User: The target is the nucleoside diphosphate kinase regulator from Aurantimonadaceae.

Target sequence: MSQNPANRLPKITVTEPDFESLSRIANASLDAFPDVAEELLRELDRARVVAERSAKPDVVRMNSVVSYRLDDGSERRVVLVYPAAADISQSRVSIMTPIGTALIGLKEGQSITWTNRTGKRQQLTVLAVQPPAADLS

Starting binder: SEEVLRLIREIAAIDPNAGIKYYNWFAEVVVGSTNIEEDMRILLREAKRALREVRREARRRGQ

Modelled complex:
């Protein structure tokens, strides 16, 4: 799943702390997860890096709750997390998966496309983003 | 889908890189598949095959 053509999508926006953490994780993962790590590094290399205070609430960040729509009109919801917090049975998707890497930095209304394992192109459109739940617990 | 996760964990215990591959596929199905039941069935079949393969390979190496 490395079918996100970078020159056809807007630059992702990441906070300075997430840029640092994601860069460390991606570099540490190059041997074990080369395709995902390389794609994440590619996105980070062209990313707009902002201060934490400048992050917009409608942009997917680490620990964002993402509501989205698929090609068949169905709607789903996930939380984008670092690997240690991943639990796909609870819709907590690791950044170090191809689909997780495709989500970071998207804005409400934006879509991603990818090619699945059978060669079929699939699309996901972000409907709503809830920022990390500093005060929601 | 608990059976799929169980198989993926068994694969990872023997061959961590293979385990990661199947976990990534599982995540793709959960997040993005428009026919989760069918895609999960395919994934289950392939994970069972993969587990047999990593066990066979481990026996050849770990003898």
């Amino acid at each position: 799943m490395s079918q996100n053509p970078a020159n056809r999508l807007p630059k992702i926006t990441v906070t300075e702390p997430d840029f640092e953490s994601l860069s460390r994780i991606a570099n540490a993962s190059l041997d074990a997860f080369p395709d995902v790590a390389e794609e994440l590094l590619r996105e980070l290399d062209r990313a707009r890096v902002v201060a934490e205070r400048s992050a917009k609430p409608d942009v997917v960040r680490m620990n964002s709750v993402v509501s989205y729509r698929l090609d068949d009109g169905s709607e789903r919801r996930v939380v984008l997390v670092y690997p240690a917090a991943a639990d796909i049975s609870q819709s907590r998707v690791s950044i170090m998966t191809p689909i997780g890497t495709a989500l970071i930095g998207l804005k409400e209304g934006q879509s991603i496309t990818w090619t699945n394992r059978t060669g079929k192109r699939q699309q996901l459109t972000v409907l709503a983003v809830q920022p990390p739940a500093a005060d929601l617990s | 889908s608990e059976e799929v996760l169980r198989l993926i964990r068994e694969i990872a215990a023997i061959d961590p890189n293979a385990g990661i591959k199947y976990y990534n596929w599982f995540a793709e199905v959960v997040v993005g598949s428009t026919n989760i039941e069918e895609d999960m069935r395919i994934l289950l079949r392939e994970a069972k095959r993969a587990l047999r393969e990593v066990r066979r390979e481990a026996r050849r190496r770990g003898q």

Every effect described here rests on computer predictions of the structures and their interfaces, not on measurement.

The first round changes the binder's F to N at position 26, E to Q at 28 and V to A at 31. What happens?

Advisor: Predicted binding is greatly reduced, so the starting design remains the parent, the best design so far. In the binder's second helix, F26 rests against target I88, E28 hydrogen-bonds to target W114, and V31 meets target Y68, V93 and I99. The variant has no reliable placement, perhaps because it gives up nonpolar surface and a charge together.

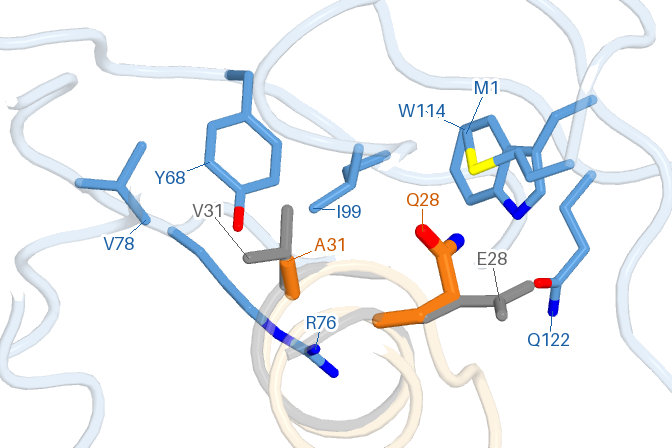
V to A at 31 and E to Q at 28, overlaid on the earlier pose near target Y68, I99 and W114, with old side chains gray, new ones orange and target residues blue. The close-ups each come from a single predicted structure, whose polar contacts are dashed; a bond that most other predictions lack is treated as absent in the text.

User: What about L to W at position 5, I to L at 20 and E to N at 28?

Advisor: This variant underperforms badly in silico and is dropped. L5, in the first helix, only grazes target I88, while I20 lies against target F33. Asparagine shortens and neutralizes the side chain that bonds to target W114, but with the binding mode uncertain, no single substitution can be blamed.

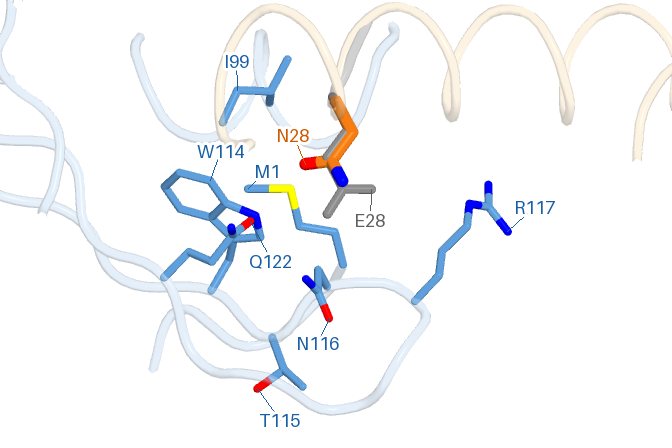
E to N at 28, overlaid on the earlier pose near target I99, W114 and N116.

User: And K to Y at position 21?

Advisor: Predicted binding is improved, and this becomes the parent. The second-helix lysine brushes target R117; tyrosine brushes both that residue and target F33. These light contacts explain little, though replacing a positive charge beside arginine with an aromatic ring plausibly helps.

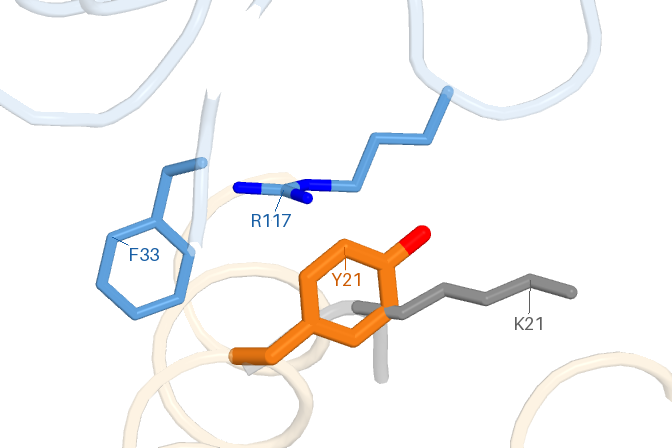
K to Y at 21, with target F33 and R117.

User: How does V to M at position 31 fare?

Advisor: Predicted binding is much weaker, so valine stays. V31 nestles among the target's nonpolar V78, V93 and I99, with a backbone hydrogen bond to target Y68. Longer, more flexible methionine may fit poorly in this parent, though no dependable complex emerges to show how.

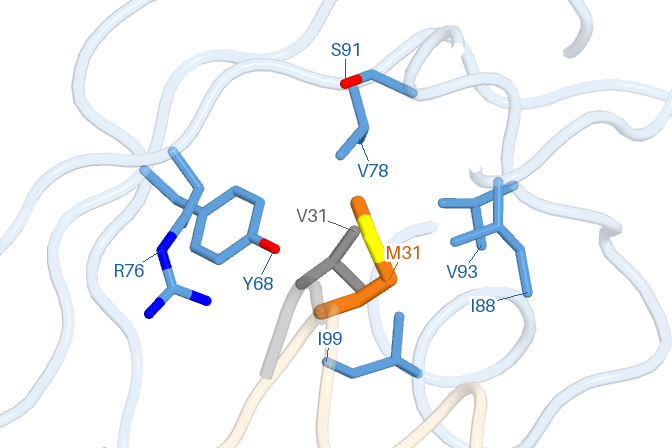
V to M at 31, with target Y68, V78, V93 and I99.

User: Next come W to R at position 25 and E to D at 28.

Advisor: The pair falls far short of the parent in silico and is discarded. W25 lies against target R117, where another arginine could be repelled. Aspartate shortens the acid that reaches target W114 and the backbone of target I99. The placement is too uncertain to separate these effects.

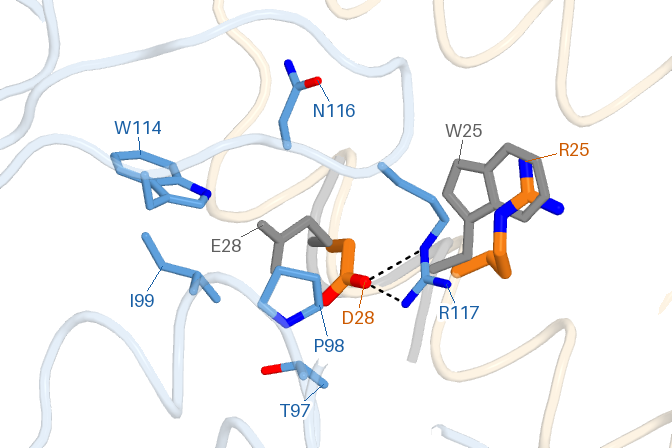
E to D at 28 and W to R at 25, with target I99, W114 and R117.

User: What follows from Y to W at position 23 and T to D at 34?

Advisor: Predicted binding drops sharply, and neither is kept. Y23 leans on target I88 and hydrogen-bonds to its backbone, which bulkier tryptophan may not manage. T34, in the loop after the second helix, touches target L70 and D72, so aspartate could bring like charges together. No trustworthy pose confirms either idea.

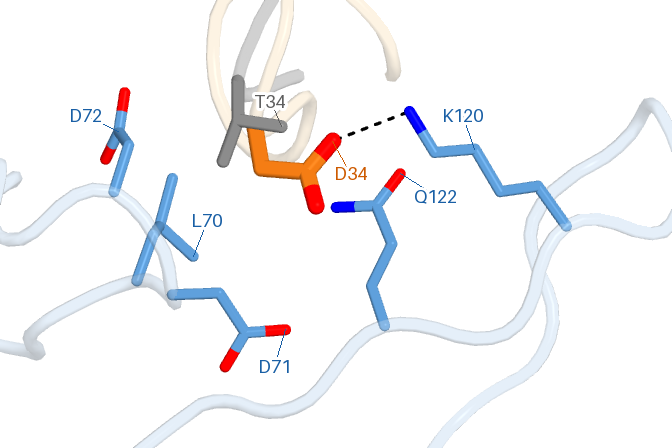
T to D at 34, with target L70, D71 and D72.

User: What does V to I at position 31 do?

Advisor: It greatly weakens predicted binding, and the parent stands. Isoleucine adds just one carbon to the valine beside target V78, V93 and I99, yet the binder no longer docks convincingly. Nonpolar character alone is evidently insufficient; shape seems to matter.

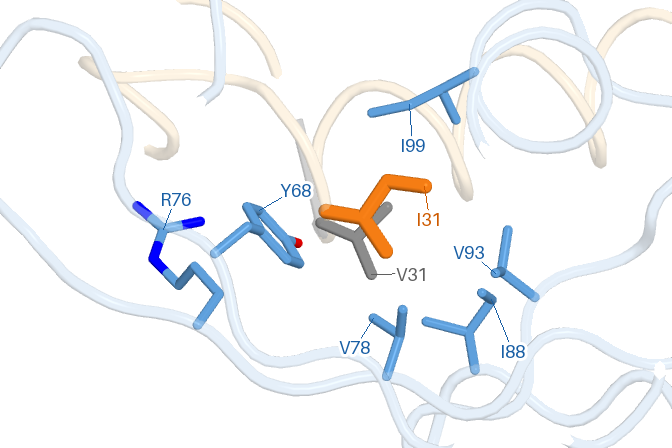
V to I at 31, with target V78, V93 and I99.

User: Suppose we combine E to D at position 28, V to M at 31 and A to K at 58.

Advisor: This outperforms the parent in silico, and all three carry forward. D28 retains contact with target P98 and I99, including the backbone hydrogen bond, though the bond to target W114 is absent here. M31 keeps its backbone bond to target Y68 and its contact with V78, trading the target's V93 and I99 for S91. Binder Y21 settles against target R117, while position 58, in the third helix, makes no lasting contact.

Methionine alone and aspartate paired with R25 both fare poorly, so the shorter acid and longer methionine may accommodate each other. A contribution from K58 cannot be excluded.

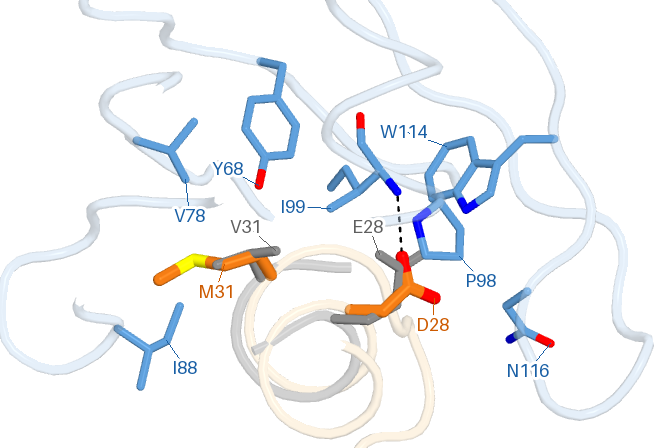
V to M at 31 and E to D at 28, with target Y68, V78, P98 and I99.

User: How about Y to H at position 23, A to L at 27 and E to Q at 38?

Advisor: Predicted binding is far weaker, and the set is dropped. Y23 and A27 both touch target I88; histidine may fall short of its backbone, and leucine may crowd it. Glutamine removes the charge behind a salt bridge from the third helix to target K120. Without a credible pose, the cause stays open.

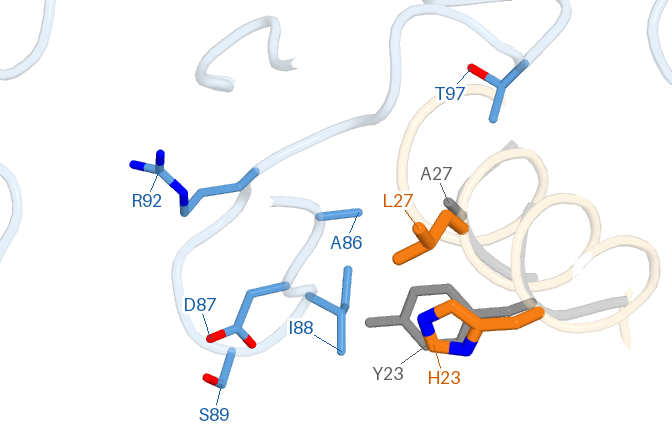
A to L at 27 and Y to H at 23, with target A86, I88 and T97.

User: And A to E at position 27 alone?

Advisor: It underperforms by a wide margin in silico, so alanine stays. Glutamate still touches target I88, and adds contact with target T97 and a hydrogen bond to the backbone of target S94. Those gains do not explain the result; fitting a larger, charged group into alanine's space may cost more than they return.

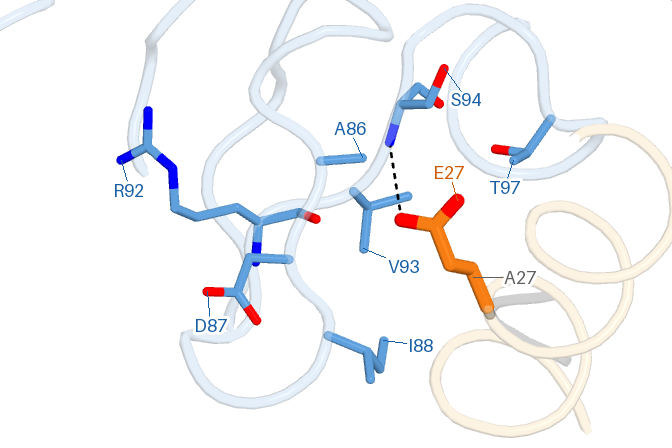
A to E at 27, with target I88, S94 and T97.

User: What of Y to F at position 21, E to M at 38 and D to Y at 39?

Advisor: Predicted binding is heavily reduced, leaving the parent in place. Position 21 loses the hydroxyl from its ring beside target F33 and R117. The third helix loses both acids that pair with target K120, a plausible cost, though the complex is too uncertain to tell.

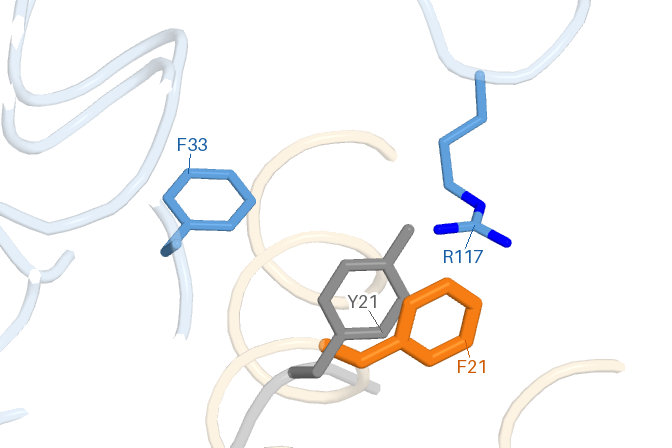
Y to F at 21, with target F33 and R117.

User: Now take F to M at position 26 and E to Q at 38.

Advisor: Predicted binding is stronger, making this the new parent. Methionine rests on target I88 as phenylalanine does, perhaps adapting better to its branched shape. Q38 replaces the salt bridge to target K120 with a hydrogen bond, and binder V30 loses its backbone bond to target R76. Neither substitution earns sole credit, but position 38 can evidently do without a charge.

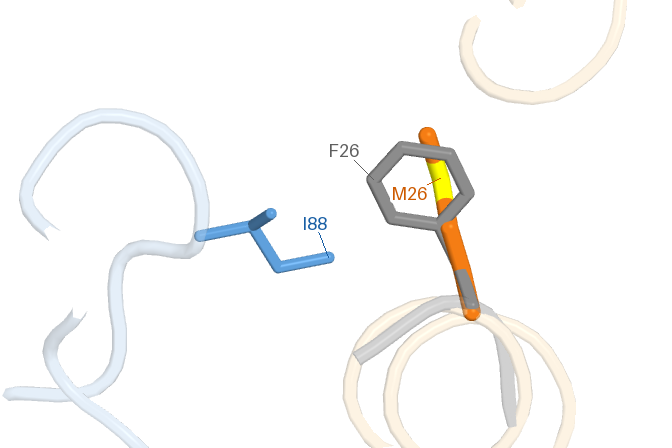
F to M at 26, with target I88.

User: What happens with N to H at position 24, M to R at 31 and I to L at 42?

Advisor: The variant does far worse in silico and is set aside. N24 hydrogen-bonds to the backbone of target M96, M31 meets target V78, S91 and V93, and third-helix I42 touches target T118. Arginine seems ill suited to that largely nonpolar strand surface, but no reliable arrangement emerges to test this.

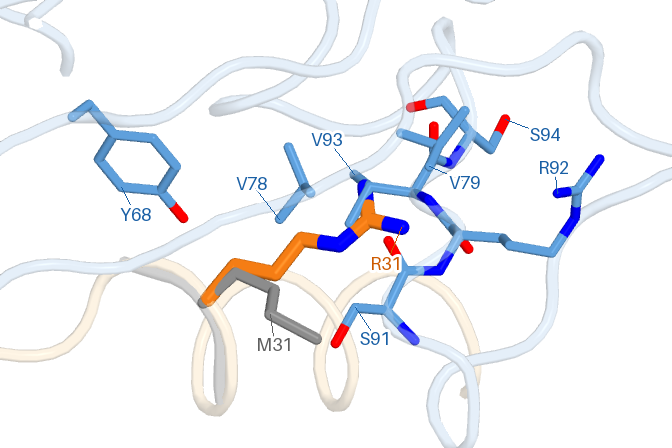
M to R at 31, overlaid on the earlier pose near target V78, S91 and V93.

User: And Y to R at position 23, N to R at 35 and I to L at 42?

Advisor: Predicted binding falls steeply, and the parent is retained. R23 only skims target P83, A86 and I88, losing tyrosine's hydrogen bond. Loop position 35, previously without steady contact, puts a positive charge near target K120, and L42 loses hold of target T118. Binder N17, Y21 and W25 also lose contacts. New backbone bonds to target R76 and Q122 apparently cannot compensate.

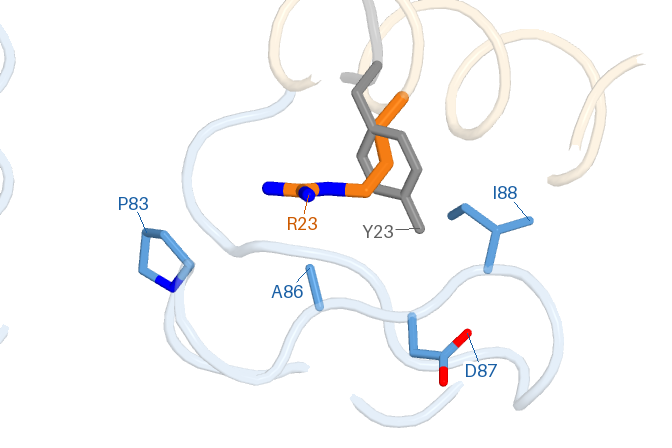
Y to R at 23, with target P83, A86 and I88.

User: What about N to Q at position 17, Y to F at 23 and Q to N at 38?

Advisor: These small changes greatly reduce predicted binding, and none is kept. Glutamine lengthens a side chain lying against target A32 and F33, while asparagine shortens the one reaching target K120. Phenylalanine lacks the hydroxyl that likely bonds to the backbone of target I88. The pose is unresolved, so each remains a suspect.

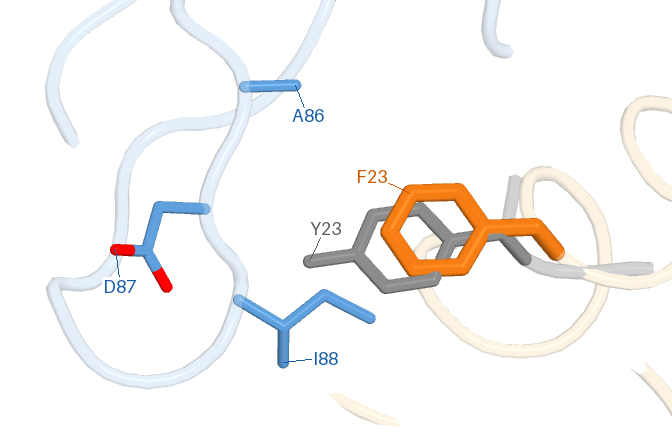
Y to F at 23, with target A86, D87 and I88.

User: How does D to R at position 28 compare?

Advisor: It underperforms severely in silico, so aspartate stays. In this parent, D28 hydrogen-bonds to target W114 and the backbone of target I99. Both offer NH donors, which suit an acid. Arginine is bulky and itself a donor, which may be why the binder finds no convincing position.

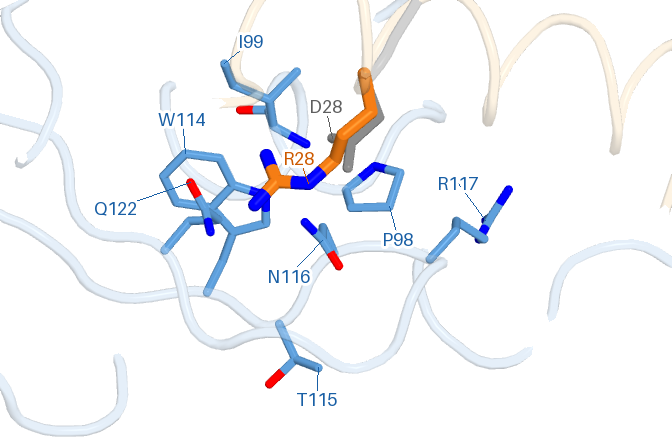
D to R at 28, overlaid on the earlier pose near target P98, I99 and W114.

User: What comes of N to D at position 17 and M to F at 26?

Advisor: Predicted binding is reduced, and the parent holds. D17, in the second helix, keeps contact with target A32 but loses F33, perhaps because a charge suits that ring poorly. F26 still meets target I88, while binder D28 loses its bond to target W114. Either substitution could be responsible.

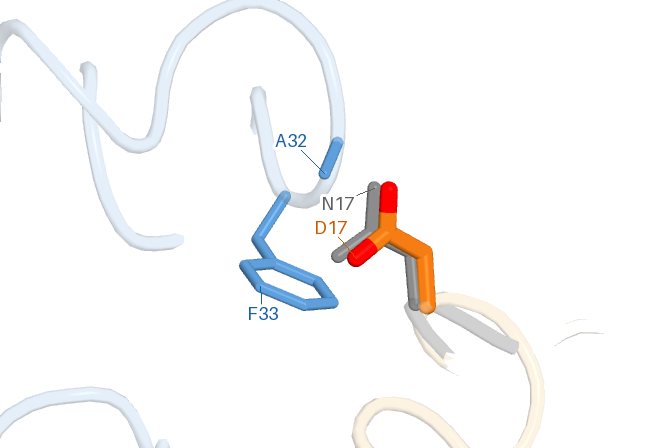
N to D at 17, with target A32 and F33.

User: And A to Y at position 27?

Advisor: Predicted binding is much weaker, and tyrosine is rejected. Alanine sits against target I88, whereas the ring leaves the docking uncertain. Together with the leucine and glutamate variants, this suggests little room here.

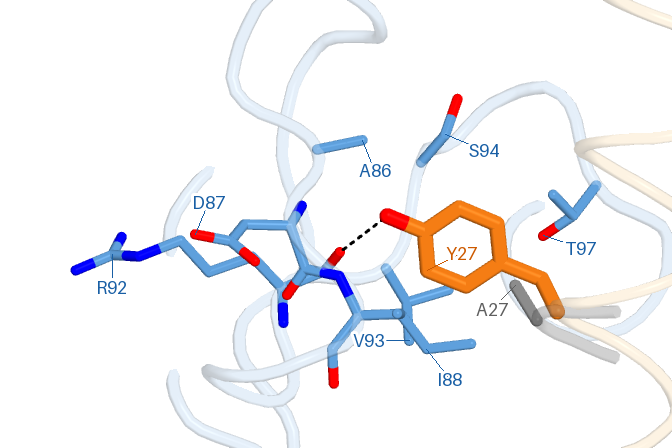
A to Y at 27, with target I88, S94 and T97.

User: What about Y to D at position 21, Y to F at 23 and G to Y at 32?

Advisor: The combination underperforms greatly in silico and is not adopted. It removes the ring beside target F33 and R117 and the hydroxyl near target I88. It also adds bulk at the end of the second helix, where glycine lightly touches target L70, I99, W114 and Q122. Crowding is plausible, but no dependable pose settles it.

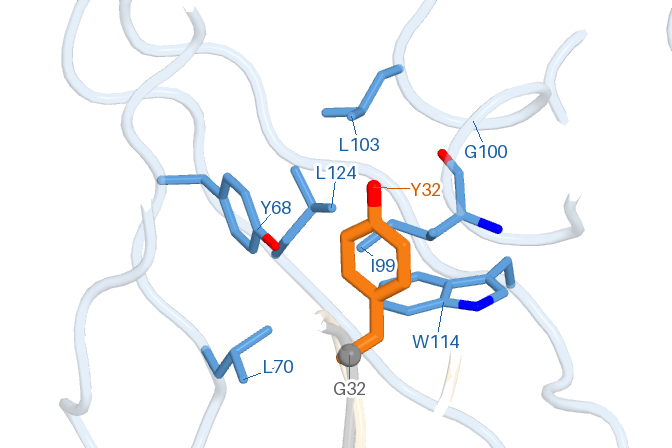
G to Y at 32, overlaid on the earlier pose near target L70, I99 and W114.

User: Which design is best overall, and what does this target want?

Advisor: The best carries Y21, M26, D28, M31, Q38 and K58. Its predicted binding is far stronger than the starting design's, and its interface is modelled with confidence.

Final binder: SEEVLRLIREIAAIDPNAGIYYYNWMADVVMGSTNIEQDMRILLREAKRALREVRREKRRRGQ

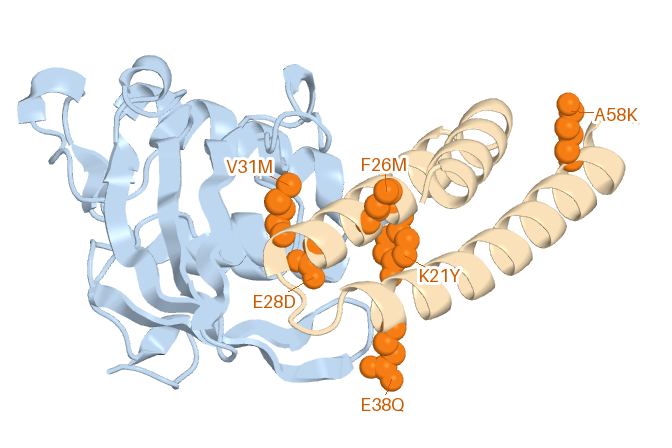
The final complex, with the target pale blue, the binder pale orange and side chains that differ from the start as orange spheres.

The predictions favor a second helix that surrounds target I88 with Y23, M26, a small A27 and V30. They favor an acid at 28 for target W114 and the I99 backbone, and a nonpolar residue at 31 for target V78 and V93, with methionine favored only in designs also carrying D28 and K58. Aromatic Y21 and W25 flank target R117, N17 and I20 meet target F33, and N24 bonds to the target's M96 backbone. From the third helix, polar Q38 and acidic D39 engage target K120, while I42 touches T118.

Single substitutions argue against larger residues at 27, arginine at 28 and isoleucine at 31. With less certainty, combined substitutions argue against replacing Y23, enlarging G32, or placing positive charges beside target R117 and K120.